Engineer: An arginine sits in a loop beside exposed leucine, phenylalanine and tyrosine side chains on our target, a DUF3060 domain-containing protein from Mycobacteriaceae.

The target sequence is: MKWTTVGAALLCFAAGMAGGLAGGAPSAHAVPGDIHVYGVHETRTLDCNGGTLFINGVNNTVHAMGNCWAVTMQGSQNTVIAETIVNDVTVYGYDQTVYYHNGDPLLFDRGRELGMTNRLQRVAA

The starting antibody Fv is: VH: QVQLQESGPGLVKPSQTLSLTCSFSGFSLSTSGEEVGWIRQPSGKGLEWLAHIYYNDKKFYNPSLKSRLTISKDTSKNQVSLKITSVTAADTAVYFCAHGDTERSAFQYWGQGTLVTVSS VL: DIQMTQSTSSLSASVGDRVTITCRASQSIILDLNWYQQKPGKAVKLLIYYTSLLYSGVPSRFSGSGSGTDYTLTISSLQQEDFATYFCQQSFSRLYTFGQGTKLEIK

In silico complex, binder last:
Amino acid sequence: MKWTTVGAALLCFAAGMAGGLAGGAPSAHAVPGDIHVYGVHETRTLDCNGGTLFINGVNNTVHAMGNCWAVTMQGSQNTVIAETIVNDVTVYGYDQTVYYHNGDPLLFDRGRELGMTNRLQRVAA
Amino acid sequence: QVQLQESGPGLVKPSQTLSLTCSFSGFSLSTSGEEVGWIRQPSGKGLEWLAHIYYNDKKFYNPSLKSRLTISKDTSKNQVSLKITSVTAADTAVYFCAHGDTERSAFQYWGQGTLVTVSS
Amino acid sequence: DIQMTQSTSSLSASVGDRVTITCRASQSIILDLNWYQQKPGKAVKLLIYYTSLLYSGVPSRFSGSGSGTDYTLTISSLQQEDFATYFCQQSFSRLYTFGQGTKLEIK
Repeated sequence: MKWTTVGAALLCFAAGMAGGLAGGAPSAHAVPGDIHVYGVHETRTLDCNGGTLFINGVNNTVHAMGNCWAVTMQGSQNTVIAETIVNDVTVYGYDQTVYYHNGDPLLFDRGRELGMTNRLQRVAA
Repeated sequence: QVQLQESGPGLVKPSQTLSLTCSFSGFSLSTSGEEVGWIRQPSGKGLEWLAHIYYNDKKFYNPSLKSRLTISKDTSKNQVSLKITSVTAADTAVYFCAHGDTERSAFQYWGQGTLVTVSS
Repeated sequence: DIQMTQSTSSLSASVGDRVTITCRASQSIILDLNWYQQKPGKAVKLLIYYTSLLYSGVPSRFSGSGSGTDYTLTISSLQQEDFATYFCQQSFSRLYTFGQGTKLEIK
């Protein structure tokens, strides 16, 4: 119920969320392994399984297990706590937090150019 | 003062591997955030990004060319190299290297370019 | 792939004119849009990064704006040294793409 369904469900609903309508699953950002998290004040635990984690929402907390290729965050006040981020982290918006235990990813704090505060750092396990 | 200079073979025969070198000064690719990329421009046409490499050896490739491209760096020599395998006439272009960083995510300094012609 | 379209390939204007050059992305790029100037025989120059941030040494008559998919470069009072080709480029995906370019010719 909790572990495998979260990733697949989020991916399936990412592009269709606005309408919730019939038609084929939209594939705007959905590729094998990529995970999309939307919401407000939600807490999720998921396995990146080598894919990219996309966060767009407000005040969400995501515990990302396994190897995330990349993390891309939009919105505000979201938090990701990841085991491993391999390639890159990109954060838009403000008051976003990305903590990771392992990896040497590129860090792109796009809010910093606009005077916004975000936290992107490696932390002890 | 940042400077970049491309060097290449000038003329390459079809099916061969094109090797390009970017030699630069005024920054070090060992410094956190630094980036060097390759862009090409066929005669009378627009700019096409090929690949870029960061200080920590992370690499990105144009997906339409990825199977043919290899980017690498030699930080001690301030050089970045690009190889393009199995070239055709479509690879005839001026090749630029350029310096960027993670903060701007833009290429603030460019070399003057080197022409490579693929011809029998 | 994110495609960048500059619908105007060539534009003529006089010294002193206000000129705008447009660039459209195939999807939202969240301000991750840069502008470059290319002149024959000279190195390509960065003008604007992150939509509106003026690069060091670039004259203040250049400005950028936009959001979502639609972006513009503006030259508030055109000078003779401004005739060149102008390219937009997105860096939202780390797989960069350029617009086709807009050639600005001075009458």

How does it meet that arginine?

Analyst: Every structure and binding effect here is computed, not measured. Numbering is sequential along each chain, with H: and L: marking the antibody's heavy and light chains and target residues unprefixed. The arginine, Arg110, forms a salt bridge with L:Asp32 and lies against L:Tyr50. The light chain also covers Tyr92, while the heavy chain rests on Leu106 and Phe108. This is our first working design.

Engineer: Were it to carry H:S105Y+L:I30L, how would it fare?

Analyst: Likely far worse. H:Ser105 in CDR-H3 only grazes Phe108 and Arg110, while L:Ile30 in CDR-L1 lies against Gln74 and Tyr92. The mutant cannot be placed reliably on the target. Tyrosine may be too large for the serine's space, but this pair alone cannot assign blame.

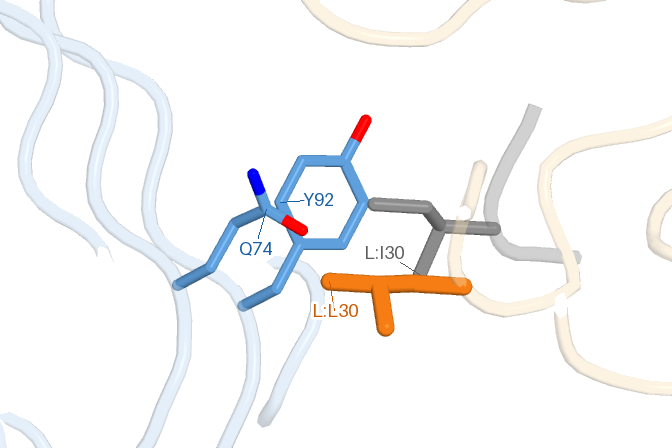
L:I30L near Gln74 and Tyr92, with the old side chain gray, the new one orange and target residues blue. The close-ups each come from a single predicted structure, whose polar contacts are dashed; the text follows the consensus of the predictions, so the two can differ.

Engineer: Does H:F60I+L:I30A leave binding intact?

Analyst: No, it is predicted to impair binding severely. H:Phe60 in CDR-H2 rests on Leu106, whereas isoleucine merely brushes Asn87. L:Ala30 keeps Tyr92 but no longer reaches Gln74. The antibody shifts, and L:Tyr50 loses its hydrogen bond to the Arg110 backbone. Shrinking both side chains plausibly costs useful packing.

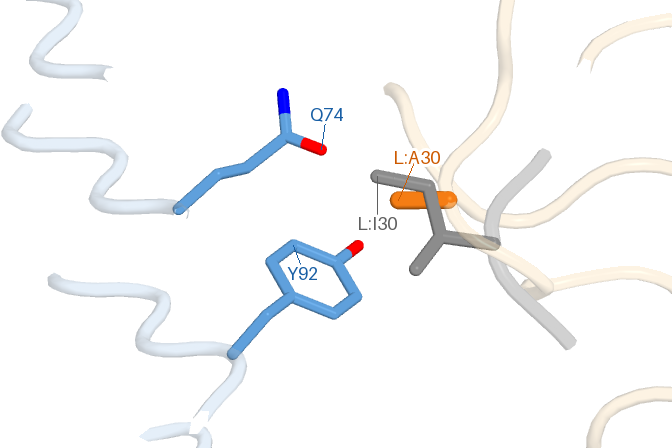
L:I30A with target residues Gln74 and Tyr92.

Engineer: Tell me if H:T102N compromises binding.

Analyst: Yes, predicted binding is badly compromised. Either residue at this CDR-H3 position touches Phe108, but the antibody moves, gaining packing on Leu106 and Asp88 while H:Asn56 loses its hydrogen bond to the Asp104 backbone. The contacts don't readily explain so large a drop. Threonine's methyl group may suit the ring better than a polar amide does.

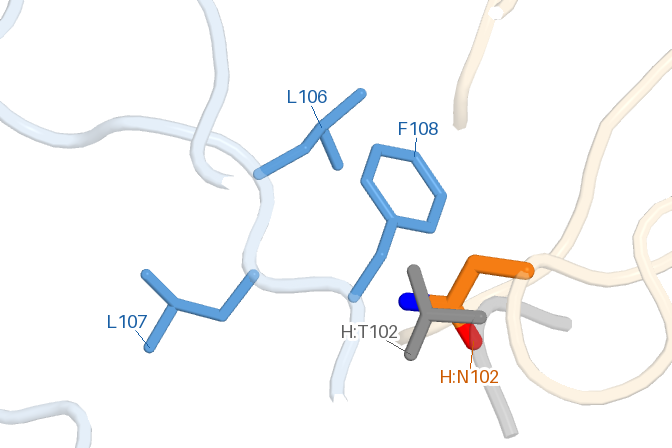
H:T102N beside Leu106, Leu107 and Phe108.

Engineer: Does the L:D32W+L:L53H mutant bind more tightly or more loosely than the working design?

Analyst: Far more loosely, by prediction. L:Asp32 in CDR-L1 hydrogen-bonds to Tyr92 as well as pairing with Arg110, and L:Leu53 in CDR-L2 touches Glu113. No dependable arrangement emerges for the mutant. Tryptophan cannot supply the salt bridge, which is a plausible cause, though the histidine may contribute.

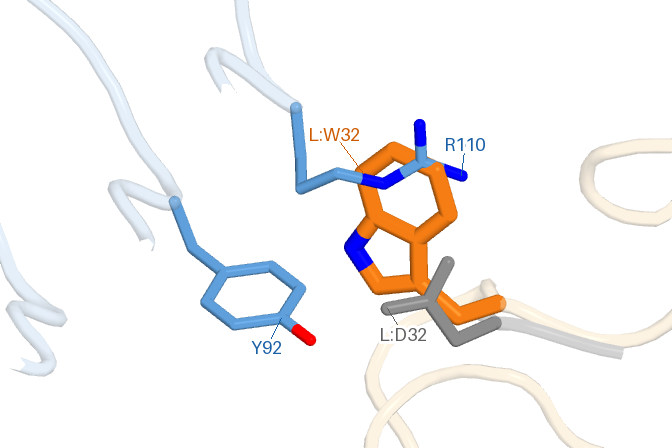
L:D32W laid onto the earlier design's pose, with Tyr92 and Arg110.

Engineer: Is binding preserved with H:Y54F+L:Y50W?

Analyst: No, it is predicted to be reduced. In CDR-H2, H:Phe54 keeps the tyrosine's contacts with Leu106 and Phe108. In CDR-L2, L:Trp50 still lies against Arg110 but gives up Leu114 and the hydrogen bond to the Arg110 backbone. The pose shifts, and new hydrogen bonds from CDR-H3 to Arg110 apparently fail to compensate.

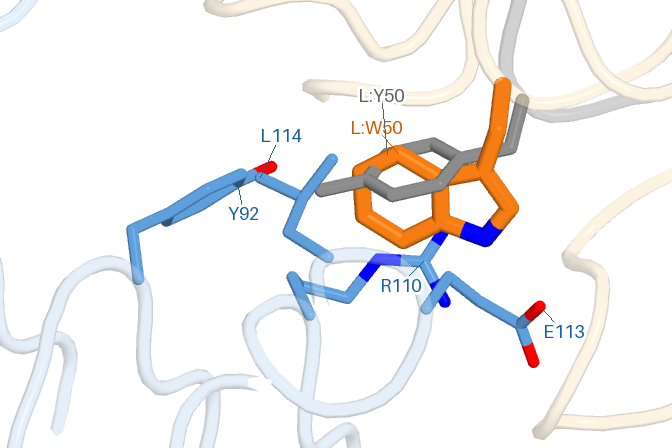
L:Y50W among Tyr92, Arg110, Glu113 and Leu114.

Engineer: How would the antibody fare with H:K58F+L:R94F?

Analyst: Likely on par with the working design, which stays. In CDR-H2, H:Phe58 keeps Leu106 and trades the lysine's hydrogen bond to the Val86 backbone for contact with Asn87. In CDR-L3, L:Phe94 keeps Phe108 and adds Asp88, Leu106 and the stretch from Lys2 to Thr4. Elsewhere, the shifted antibody gains hydrogen bonds but loses contacts, including H:Tyr54 with Phe108 and L:Ile30 with Gln74. Gains and losses seem to cancel.

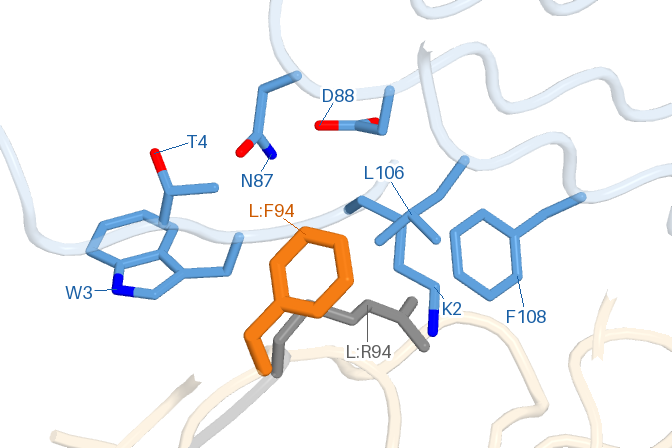
L:R94F with Lys2, Trp3, Thr4, Asp88, Leu106 and Phe108, the old binder laid onto the new pose.

Engineer: Does H:K58W leave binding intact?

Analyst: No, modelled binding suffers greatly. Where lysine reaches the Val86 backbone and lies along Leu106, tryptophan leaves the complex without a trustworthy structure. Since phenylalanine is tolerated in the previous pair, the larger ring system may be the problem.

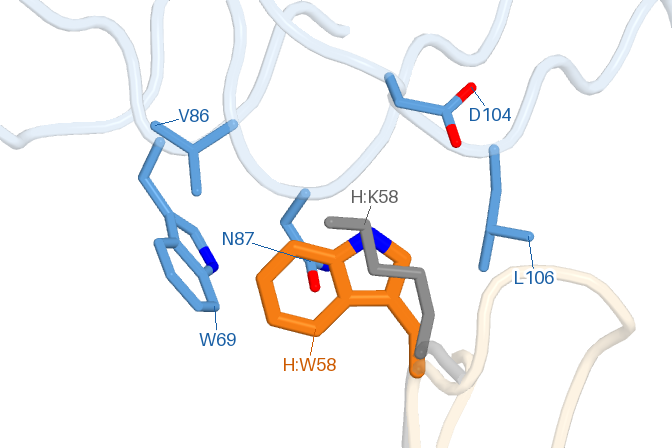
H:K58W near Trp69, Val86, Asn87, Asp104 and Leu106.

Engineer: Tell me if H:Y54F alone compromises binding.

Analyst: No, predicted binding is about the same, and the working design keeps tyrosine. The ring still covers Leu106 and Phe108 after a shift that brings H:Tyr55 onto Leu106. The hydroxyl looks dispensable, which points to L:Y50W as the liability in the earlier pair.

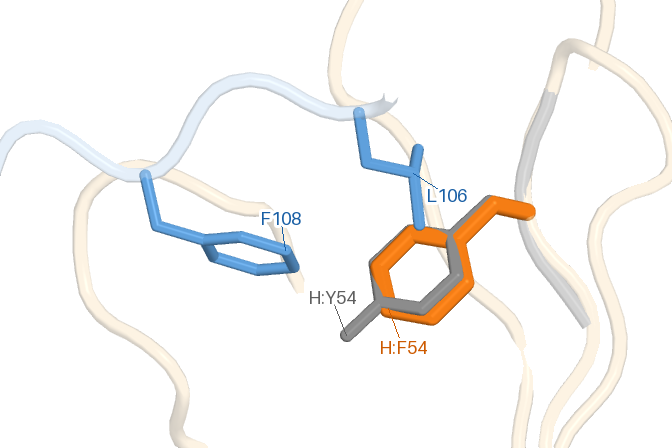
H:Y54F with Leu106 and Phe108, the old binder laid onto the new pose.

Engineer: Does H:K58Q+H:E103T bind more tightly or more loosely?

Analyst: Neither; it is expected to bind about as well and is not kept. H:Gln58 stays on Leu106 and hydrogen-bonds to Asn87 instead of Val86. In CDR-H3, H:Thr103 replaces a salt bridge to Arg112 with a hydrogen bond and removes a negative charge near Glu113. As the pose moves, neighbouring CDR-H3 residues gain hydrogen bonds, while L:Tyr50 loses its own and L:Leu53 leaves Glu113. It looks like an even exchange.

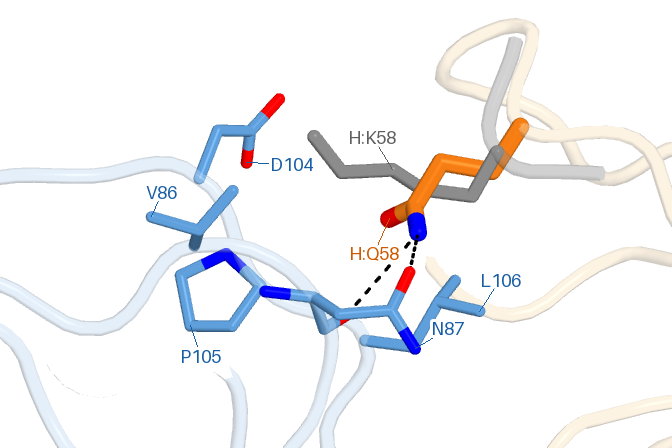
H:K58Q beside Val86, Asn87 and Leu106.

Engineer: Is binding preserved in the L:Y50F mutant?

Analyst: Yes, essentially preserved in the prediction, so the working design stands. Phenylalanine loses the hydrogen bond to the Arg110 backbone but still lies against Arg110 and Leu114. Taken with the tryptophan mutant, this suggests that the ring's fit matters more than that bond.

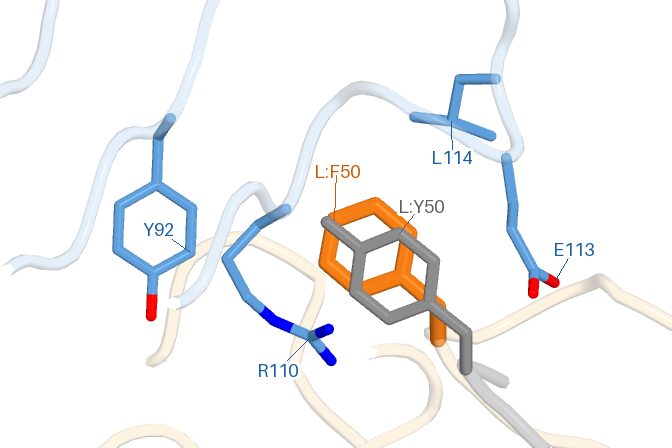
L:Y50F among Tyr92, Arg110, Glu113 and Leu114.

Engineer: Were the antibody to carry H:Y54K+H:S105A, how would it fare?

Analyst: Likely far worse, with no credible placement on the target. Lysine puts a charge where H:Tyr54 meets the hydrophobic Leu106 and Phe108, which may be costly. Alanine also removes the serine hydroxyl near Arg110, and the effects cannot be separated.

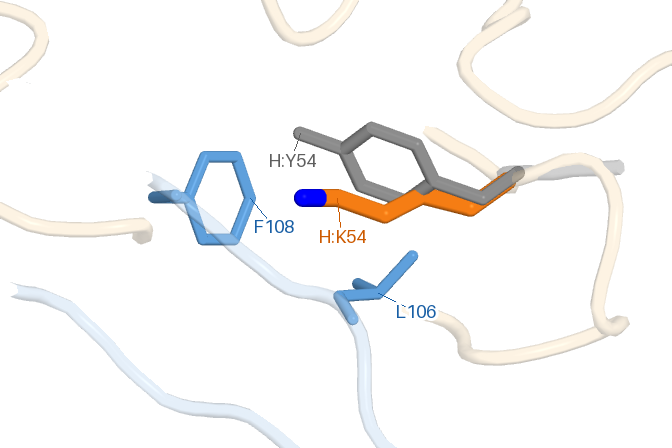
H:Y54K laid onto the earlier design's pose, with Leu106 and Phe108.

Engineer: Does L:I30L alone leave binding intact?

Analyst: Yes, and it improves predicted binding, so this becomes the working design. Leucine touches Gln74 and Tyr92 just as isoleucine does, and the pose shifts, bringing L:Arg94 near the like-charged Arg110. Those contacts don't explain the gain, though leucine's branching may fit better. The result does implicate H:S105Y in the first mutant's decline.

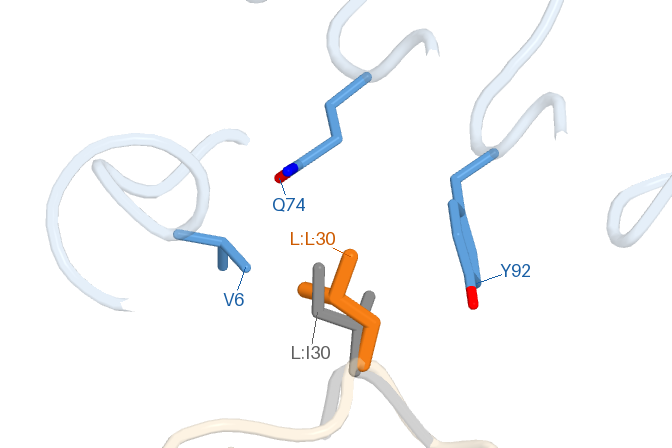
L:I30L with Val6, Gln74 and Tyr92, the old binder laid onto the new pose.

Engineer: Tell me if L:L30K compromises binding.

Analyst: Yes, computed binding falls sharply. Lysine keeps the packing against Gln74 and Tyr92 and even hydrogen-bonds to Gln74, while a shift separates L:Arg94 from Arg110. Partly burying a charge may cost more than the new bond returns.

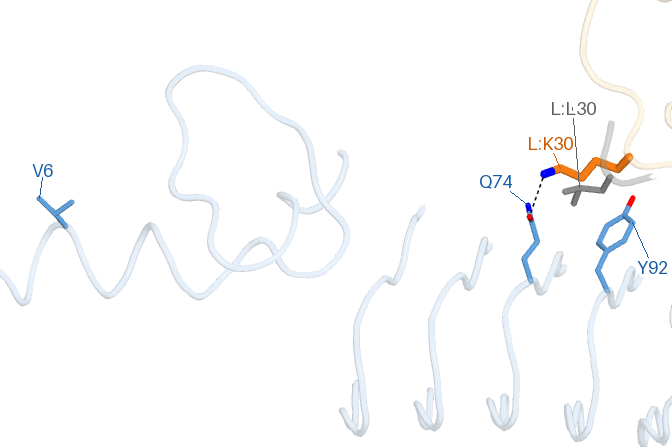
L:L30K near Val6, Gln74 and Tyr92.

Engineer: Does H:S105V+L:Y49R bind more tightly or more loosely than the working design?

Analyst: More tightly, by prediction, and both substitutions are carried forward. H:Val105 settles against Phe108 and Arg110, which serine scarcely reaches. In the framework, L:Arg49 forms a salt bridge with Glu113 in place of tyrosine's hydrogen bond and packing. The shift also takes L:Arg94 away from Arg110. Filling a small gap and pairing charges could each help, but neither is isolated.

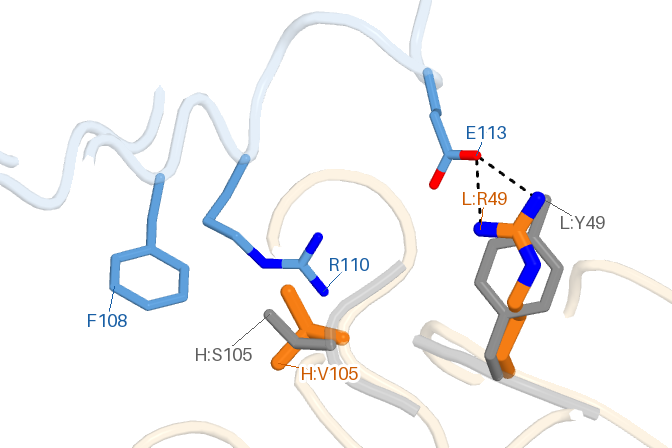
H:S105V+L:Y49R with Phe108, Arg110 and Glu113.

Engineer: Is binding preserved with H:E103Y+L:Q27I?

Analyst: Yes, predicted binding is essentially unchanged, and neither is adopted. H:Tyr103 keeps the glutamate's backbone hydrogen bond to Arg110 and adds packing against Arg112 and Glu113, while H:Tyr55 reaches Leu106. A bond made by the backbone may explain why the side chain can vary. Neither L:Gln27 nor its replacement in CDR-L1 holds a lasting target contact.

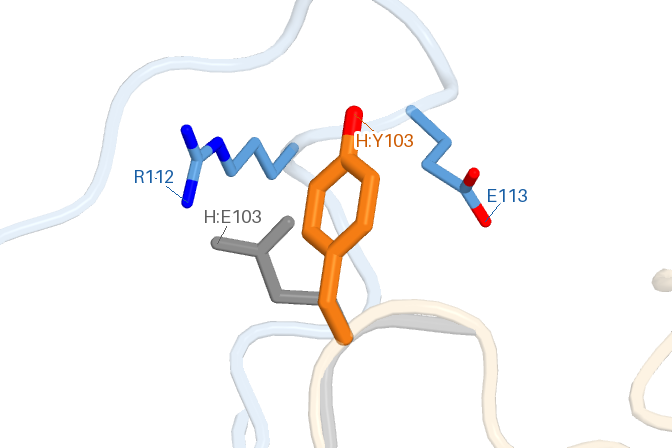
H:E103Y with Arg112 and Glu113, the old binder laid onto the new pose.

Engineer: How would the antibody fare with H:E35L+H:Y54G?

Analyst: Likely better, and it becomes the working design. H:Glu35 in CDR-H1 has no stable target contact, whereas leucine reaches Leu106. H:Gly54 gives up Phe108 and only skims Leu106, but the antibody resettles with H:Tyr55 and H:Asn56 on Leu106 and H:Lys58 on Asn87. Removing the ring may let its neighbours close in, though the credit belongs to the pair.

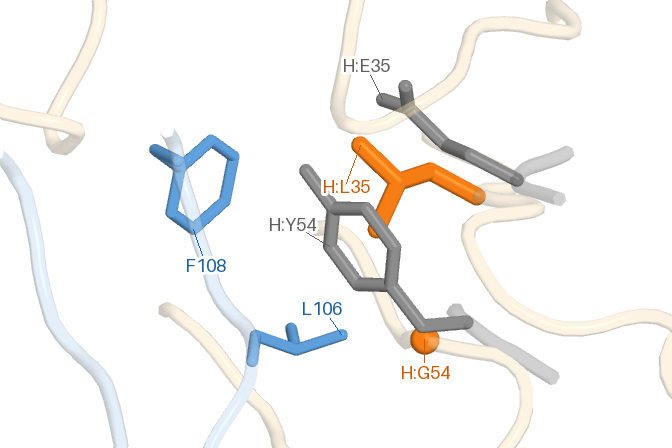
H:E35L+H:Y54G beside Leu106 and Phe108.

Engineer: Which design comes out best overall?

Analyst: The one carrying H:E35L+H:Y54G+H:S105V+L:I30L+L:Y49R. It is predicted to bind far better than the start, with a confidently modelled interface.

Its sequence is: VH: QVQLQESGPGLVKPSQTLSLTCSFSGFSLSTSGELVGWIRQPSGKGLEWLAHIGYNDKKFYNPSLKSRLTISKDTSKNQVSLKITSVTAADTAVYFCAHGDTERVAFQYWGQGTLVTVSS VL: DIQMTQSTSSLSASVGDRVTITCRASQSILLDLNWYQQKPGKAVKLLIRYTSLLYSGVPSRFSGSGSGTDYTLTISSLQQEDFATYFCQQSFSRLYTFGQGTKLEIK

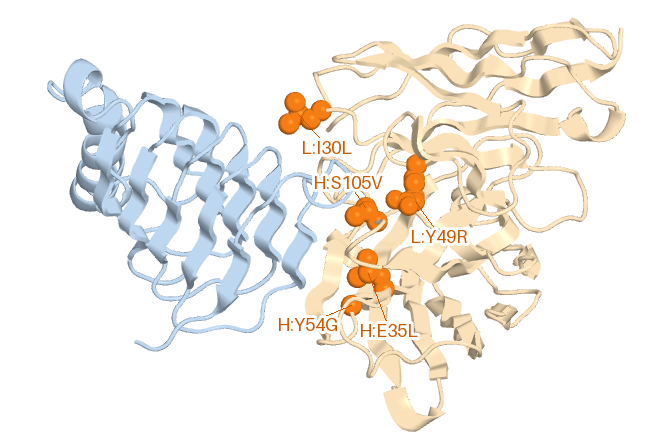
The whole final complex, with the target pale blue, the binder pale orange and side chains that differ from the start as orange spheres.

Engineer: What does this target want from a binder?

Analyst: The predictions favor hydrophobic cover for Leu106 and Phe108, supplied by H:Leu35, H:Tyr55, H:Phe60, H:Thr102 and the compact H:Val105. A ring at H:54 is unnecessary, at least alongside H:Leu35. At Tyr92 they favor L:Leu30, with L:Phe92 also in contact. Around the charged loop they favor an acid at L:32 for Arg110, tyrosine or phenylalanine at L:50 and, together with H:Val105, arginine at L:49 for Glu113. H:58 and H:103 accept several side chains in the pairs tried.

They disfavor lysine at L:30, asparagine at H:102 and tryptophan at H:58. Less directly, they argue against tyrosine at H:105, tryptophan at L:32 or L:50, lysine at H:54, and shrinking H:60 and L:30 together. Matching size and polarity to each patch appears to matter more than adding contacts.